Fitting a helical minibinder to a Paenibacillus DUF4183 protein

The site on this DUF4183 domain-containing protein from Paenibacillus is built mostly of strands and loops, with greasy side chains beside polar groups. A binder has to cover the former without depriving the latter of hydrogen-bond partners. Nothing was measured here: all structures and outcomes were computed.

Target: MNDGNGVIRLIAKPWIIRIEHPCTASSATSSTVMPPQSCASIFPAPPPQPPPPEKDRILKVDTFQYVAICDGLKYEYTNAEAQPQYGSSDILNPLTVSYTNLFLNGMLQPLNVYKVETGLLTLNEVPVEGTPLTLQFVKIYHVEIS

Starting binder: MRFSMEFILEFFREFEKFQEKNLKKAAKALPDLEGEELEKAFRELQQAEYEFFYEYYYKYLKS

The predicted pose of the binder on its target:
């Protein structure tokens, strides 16, 4: 199992209705030697540990694109409509990504005109036949190097 | 008017380059932000993506 290799912290948009999924911190102990403070003991106890050094925390941005060609008939798009010749992914679980962007004929759509579920994209209106459809998934997260 | 998929995907790659740069800049602050400050940072990020997209869209998709 390779999920003990780091802590993943998904950064989600505040206006997306989702349950925030905090990554479980790994038990890896990364100790940074703090300079001793021989100051008076009237200070509050120091934090248990300093935060990890900045370079132990790698920001990653992954994008995935579902690509389809509209048939002019349907409101619902599934993994069956994915166009592999354009490198299309499946329609991902929106709870595993930070946000989505829908493009119809290159035009970015407001969030209130579509809905995404695992394997299903539902549109409020039927696009014109032949319309290129791209649903982008953006995943923003930190990976701690153990 | 319908654009070719090749044109759409090329335009999309340009948008993703901007998107990645903008996200990386914002994300340097994100671990230290909570509540309202985090929401504000995301709104500024989204506003920048929106403005870049529509400025770029107008240039490429309307010409």
């Amino acid at each position: 199992m390779n999920d003990g290799n780091g802590v993943i912290r998904l950064i989600a948009k505040p206006w997306i209705i989702r349950i925030e999924h905090p990554c479980t911190a790994s038990s890896a102990t990364s100790s940074t030697v703090m300079p001793p403070q021989s100051c008076a003991s009237i200070f509050p106890a120091p934090p248990p540990q300093p935060p990890p050094p900045e370079k132990d925390r790698i920001l990653k941005v992954d994008t995935f694109q579902y690509v389809a060609i509209c048939d002019g008939l349907k409101y619902e798009y599934t993994n069956a409509e994915a166009q592999p010749q354009y490198g299309s992914s499946d329609i991902l679980n929106p709870l595993t990504v930070s946000y989505t962007n829908l493009f119809l004929n290159g035009m970015l759509q407001p969030l209130n005109v579509y809905k995404v579920e695992t394997g299903l994209l539902t549109l409020n209106e039927v696009p014109v036949e032949g319309t290129p459809l791209t649903l982008q998934f953006v995943k923003i997260y930190h990976v701690e190097i153990s | 008017m319908r654009f070719s998929m090749e044109f759409i995907l090329e335009f999309f790659r340009e948008f993703e380059k901007f998107q990645e740069k903008n996200l990386k800049k914002a994300a340097k602050a994100l671990p230290d932000l909570e509540g309202e400050e985090l929401e504000k940072a995301f709104r500024e990020l989204q506003q920048a993506e929106y403005e870049f997209f529509y400025e770029y869209y107008y240039k490429y998709l309307k010409s």

Each variant was made from, and compared with, the best design so far. All replacements were in the binder.

1. F15L replaced a first-helix ring that rested on target Phe103. Engagement was predicted to be preserved, and the starting design stayed. Leucine still reached Phe103 in a shifted pose, so an aromatic ring seemed unnecessary there.

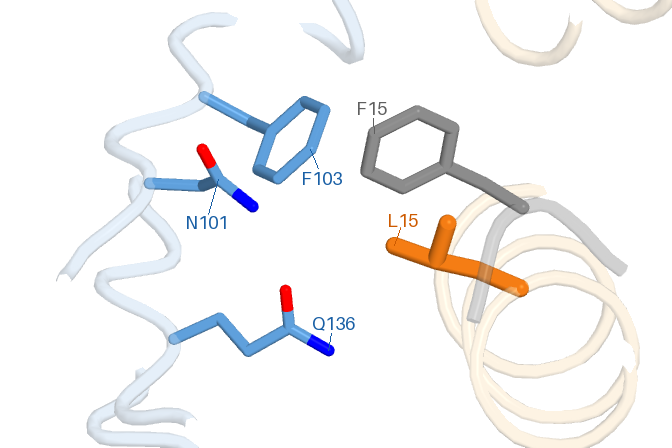
F15L beside target Asn101, Phe103 and Gln136, with the old side chain gray, the new one orange and target residues blue. Throughout, dashed lines are the polar contacts of just the one model drawn; the text goes by what most predictions agree on, which may be fewer bonds.

2. R2L changed an N-terminal loop residue that lay against target Gly130 and Pro132. Predicted engagement intensified, making this the best design so far. Leucine contacted target Asn105, Gly130 and Thr131, an uncharged patch that probably suited a hydrocarbon better than a charge.

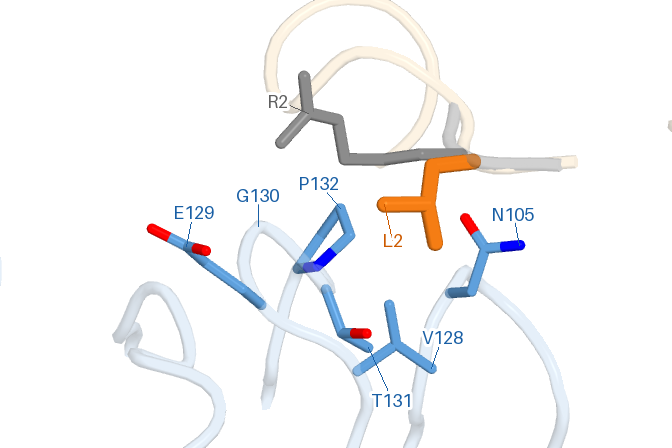
R2L with target Asn105 and Val128 through Pro132.

3. L9N/F53N removed a first-helix leucine touching target Tyr86 and a second-helix ring covering target Phe103, Met107 and Leu108. The model suggested far better binding, and both were carried forward. The pose moved, and Asn9 had no steady contact, while Asn53 hydrogen-bonded to the backbone of target Gly106 and Leu108. An amide can satisfy backbone groups that a phenyl ring only covers, a plausible explanation, though neither replacement was tested alone.

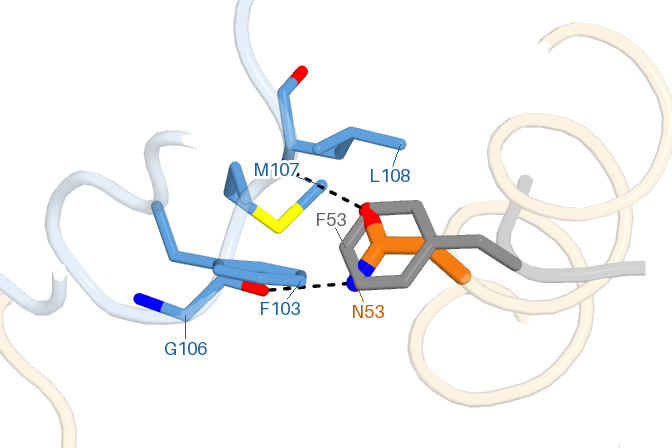
F53N with target Phe103, Gly106, Met107 and Leu108.

4. L2M/F15W altered the leucine on target Asn105, Gly130 and Thr131 and the ring on target Phe103. The variant showed essentially unchanged predicted binding and was set aside. Met2 spread across target Val128 and Gly130 through Pro132, and Trp15 added a hydrogen bond to target Gln136. Binder Glu16 lost its bonds to target Thr63 and Gln65, perhaps cancelling those gains.

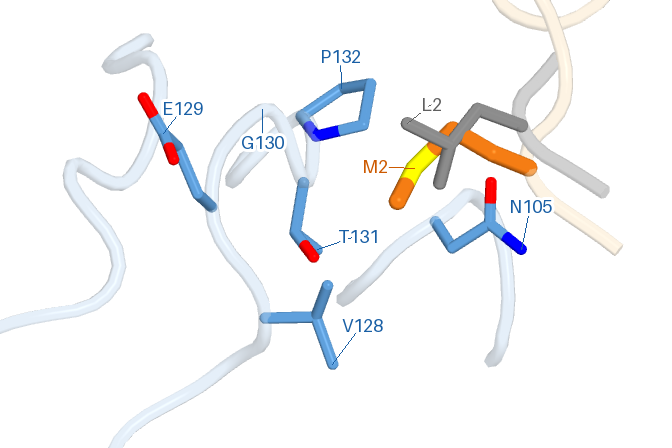
L2M with target Asn105 and Val128 through Pro132.

5. M1A/F12Y/F42V changed Met1, whose backbone bonded to target Asn105; Phe12, on target Phe103 and Thr134; and Phe42, on target Tyr99. Afterward the binder was predicted to bind more loosely, and the variant was dropped. Ala1 and Tyr12 kept those contacts, but Val42 no longer reached Tyr99 in the shifted pose. The smaller side chain was a reasonable but unproven suspect.

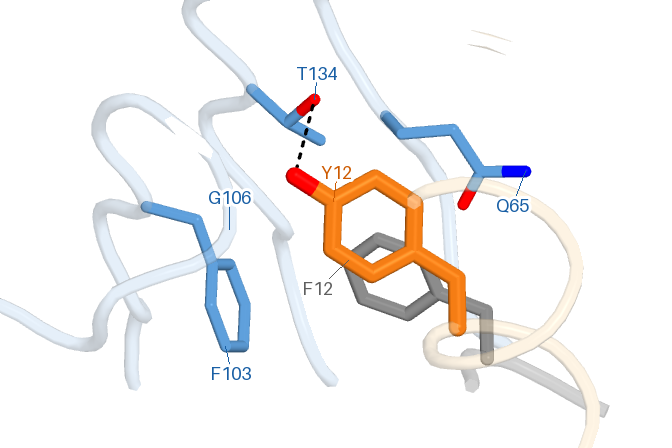
F12Y with target Gln65, Phe103, Gly106 and Thr134.

6. F3L/M5P/P31L replaced Phe3, on target Asn105; Met5, on target Tyr86 and Pro132; and Pro31, which lacked a steady partner. Predicted binding improved, and this became the best design so far. Leu3 held Asn105, Pro5 met target Gly6 and Ile8, and Leu31 nestled among target Ile19, Arg57, Leu59 and His142. The rearranged first helix also gained target Leu10, Ile11 and Trp15. Added hydrophobic burial probably helped, though no single replacement could claim the credit.

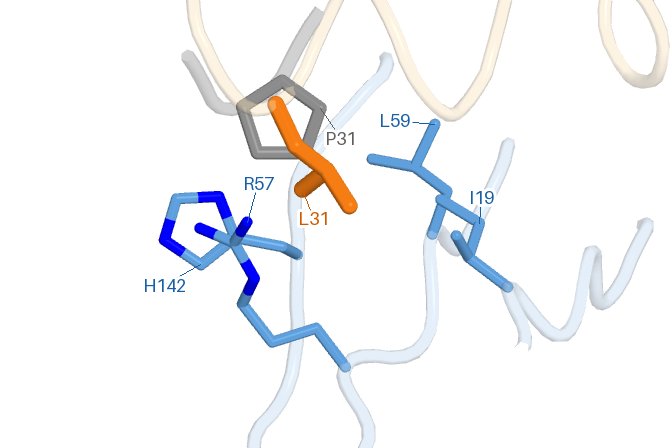
P31L with target Ile19, Arg57, Leu59 and His142, the old binder laid onto the new pose.

7. E20M/L30I changed first-helix residues lying on target Trp15 and Leu59, respectively. Engagement was expected to be preserved, and neither was adopted. Met20 added target Val61 and Ile30 stayed on Leu59, so these contacts apparently tolerated modest changes.

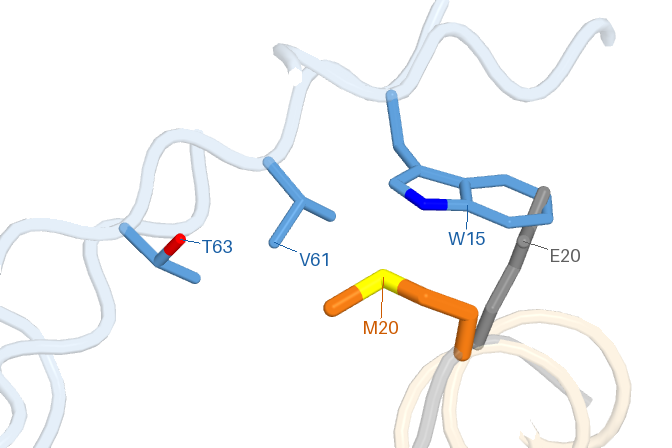
E20M with target Trp15, Val61 and Thr63.

8. E20M/L45Q again replaced the glutamate on target Trp15, along with a second-helix leucine grazing target Tyr99. Modelled engagement faded, so the pair was discarded. Gln45 still grazed Tyr99, but binder Met20, Gln19 and Leu23 were all out of contact with Trp15. Since variant 7 tolerated E20M, suspicion fell on L45Q, although its own contacts offered no explanation.

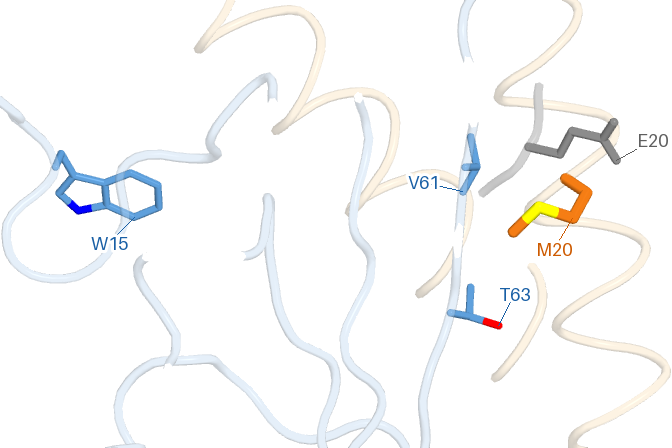
E20M with target Trp15, Val61 and Thr63.

9. L2R restored arginine where leucine lay on target Gly130 and Thr131. The calculation suggested poorer binding, and leucine stayed. Arginine only brushed target Asn105 and Gly130, while binder Leu3 lost its backbone bond to Asn105. Together with variants 2 and 4, this implied that a hydrophobic residue helped seat the loop.

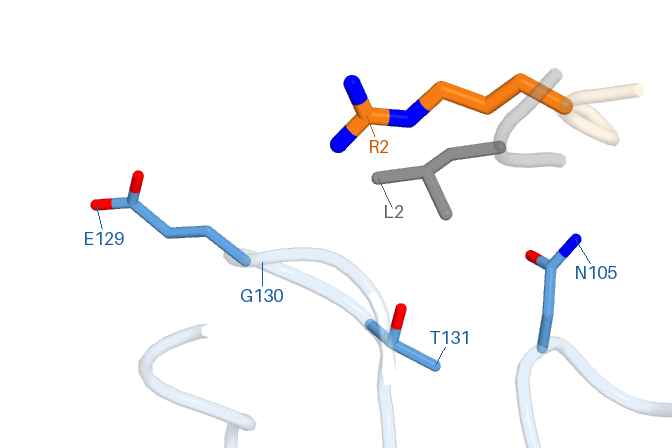
L2R with target Asn105, Glu129, Gly130 and Thr131.

10. R13K/Q46R changed Arg13, marginally touching target Ile11, and second-helix Gln46, which contacted target Tyr99 and Leu111 and bonded to the Thr100 backbone. The variant showed poorer predicted binding and was not kept. Lys13 had no steady partner, and Arg46 retained the packing without the hydrogen bond. Losing that amide may have mattered, but the first helix also slipped off target Leu10, Ile11 and Trp15.

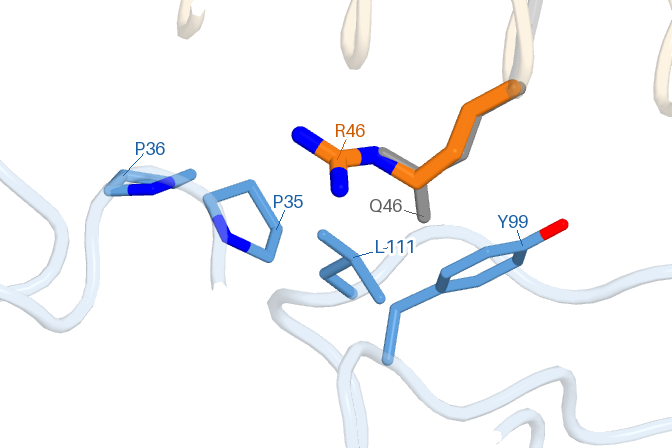
Q46R with target Pro35, Pro36, Tyr99 and Leu111, the old binder laid onto the new pose.

11. A27W/L31V/D32T reworked the first helix's end: Ala27 on target Ile17, Leu31 in its cluster around target Leu59, and Asp32 salt-bridged to target Arg57. The binder was then expected to bind more loosely, and none of the three was retained. Trp27 took over target Leu59 and His142 in a shifted pose, while Val31 and Thr32 lost steady contact. The bulky ring apparently could not compensate for the missing leucine and salt bridge.

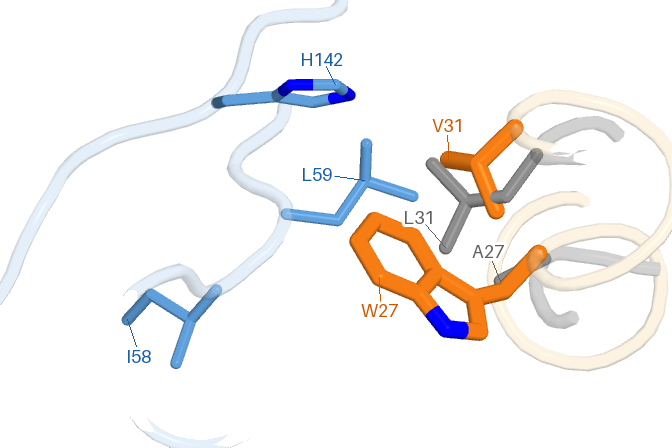
A27W and L31V with target Ile58, Leu59 and His142, the old binder laid onto the new pose.

12. E20M/A29K/Y57W changed Glu20 on target Trp15, the noncontacting Ala29, and second-helix Tyr57, which bonded to the target Gly106 backbone. Predicted binding held, leaving the best design so far in place. Met20 stayed on Trp15 and Lys29 found no partner. Trp57 kept the bond and added target Met107, suggesting that either aromatic donor could serve.

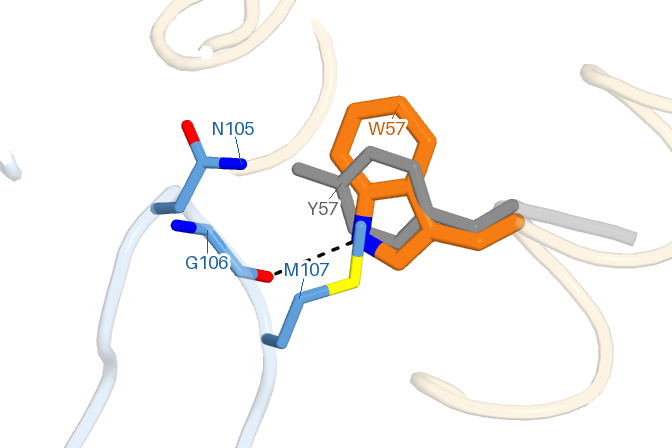
Y57W with target Asn105, Gly106 and Met107.

13. E20I/E49K replaced the glutamate on target Trp15 and a second-helix glutamate hydrogen-bonded to target Tyr99 and Asn101. Engagement was predicted to be severely impaired, and the variant was rejected. The model could not place the binder reliably, so new contacts were unknown. Lysine cannot accept hydrogen bonds as glutamate does, a possible cause, though E20I may have contributed.

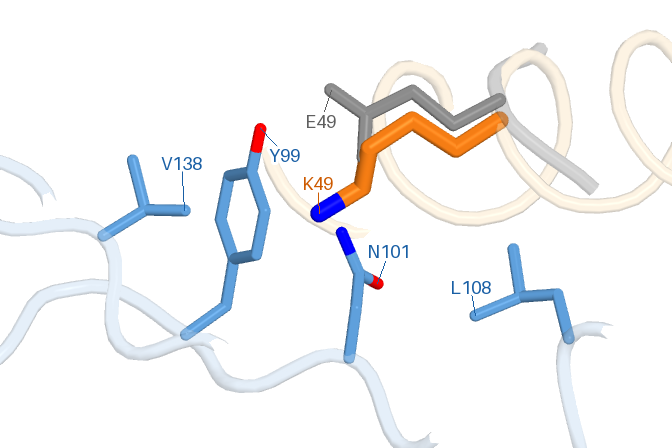
E49K with target Tyr99, Asn101, Leu108 and Val138, the variant laid onto the earlier design's pose.

14. M1L/Q46M/E49R changed Met1, backbone-bonded to target Asn105, and the polar pair bonded to target Tyr99, Thr100 and Asn101. Computed engagement faded sharply, and the variant was abandoned. Leu1 kept its bond, but Met46 lost Thr100 and target Leu111, and Arg49 held Asn101 while losing Tyr99. As in variants 10 and 13, disturbing this polar network was a plausible cause.

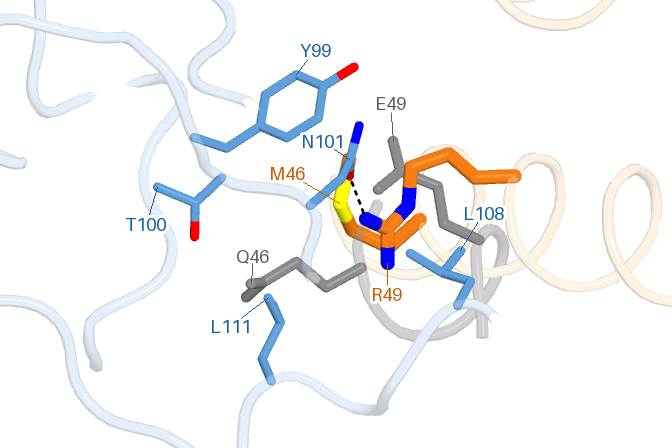
E49R and Q46M with target Tyr99, Thr100, Asn101, Leu108 and Leu111.

15. I8T shortened a first-helix side chain resting on target Asn105 and Gly106. Modelling suggested poorer binding, so isoleucine remained. Threonine scarcely reached Gly106, and binder Phe12 lost target Thr134. The smaller, polar residue probably left this loop underpacked.

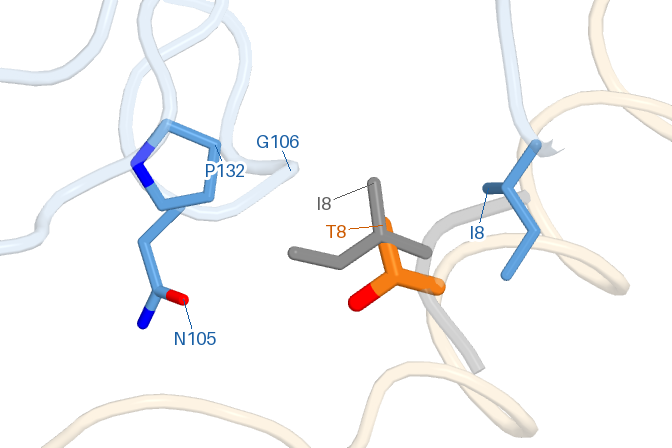
Binder I8T with target Ile8, Asn105, Gly106 and Pro132.

16. L23E/L31M replaced the leucine on target Trp15 and Val61 and the one among target Ile19, Arg57, Leu59 and His142. The variant showed poorer predicted binding and was not adopted. The pose shifted, Glu23 kept only Val61, and Met31 traded Ile19 for target Ile58. A charge on that greasy surface was probably costly, although the two effects were not separated.

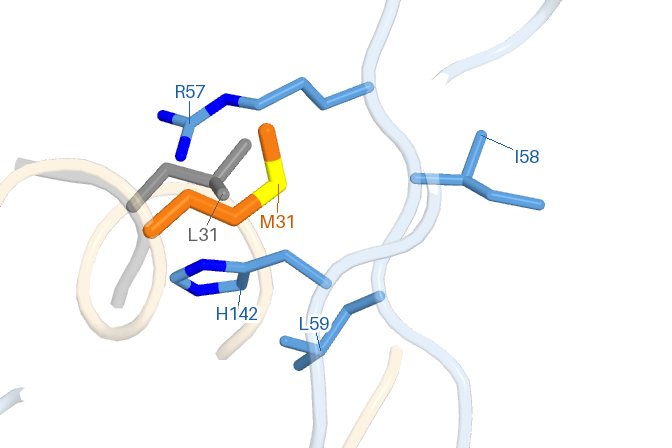
L31M with target Arg57, Ile58, Leu59 and His142, the old binder laid onto the new pose.

The overall best was variant 6, carrying R2L/F3L/M5P/L9N/P31L/F53N. It was predicted to bind far better than the start, with a confidently modelled interface in which Asn9 now bonded to the backbone of target Val7 and Arg9.

Final binder: MLLSPEFINEFFREFEKFQEKNLKKAAKALLDLEGEELEKAFRELQQAEYEFNYEYYYKYLKS

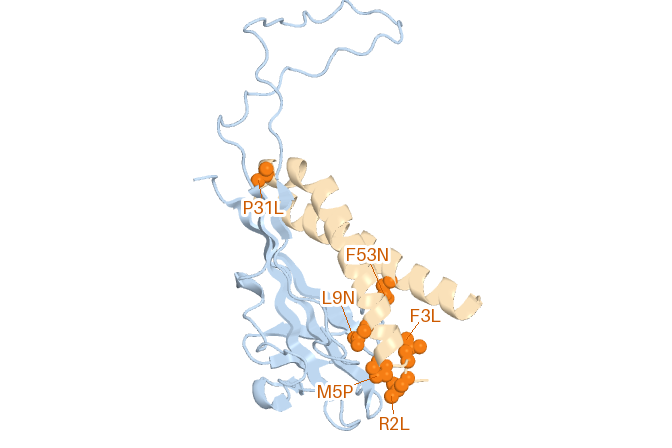
The final complex, with the target pale blue, the binder pale orange and side chains differing from the start as orange spheres.

For this target, the predictions favored hydrophobic binder residues at position 2 by target Gly130 and at position 8 against target Asn105 and Gly106, the clearest evidence because single replacements tested both. Combined replacements pointed to Leu23 on target Trp15, Leu31 by target Leu59 and His142, Asp32 opposite target Arg57, and Phe42 on target Tyr99. They also favored hydrogen-bonding side chains on the second helix: Gln46 to the target Thr100 backbone, Glu49 to target Tyr99 and Asn101, and Asn53 to the target Gly106 and Leu108 backbone. Binder positions 15, 20, 30 and 57 allowed some latitude. The changes to avoid were arginine at 2, threonine at 8 and, less certainly, a charge at 23, smaller residues at 31 or 42, loss of the amide at 46, and a positive charge at 49.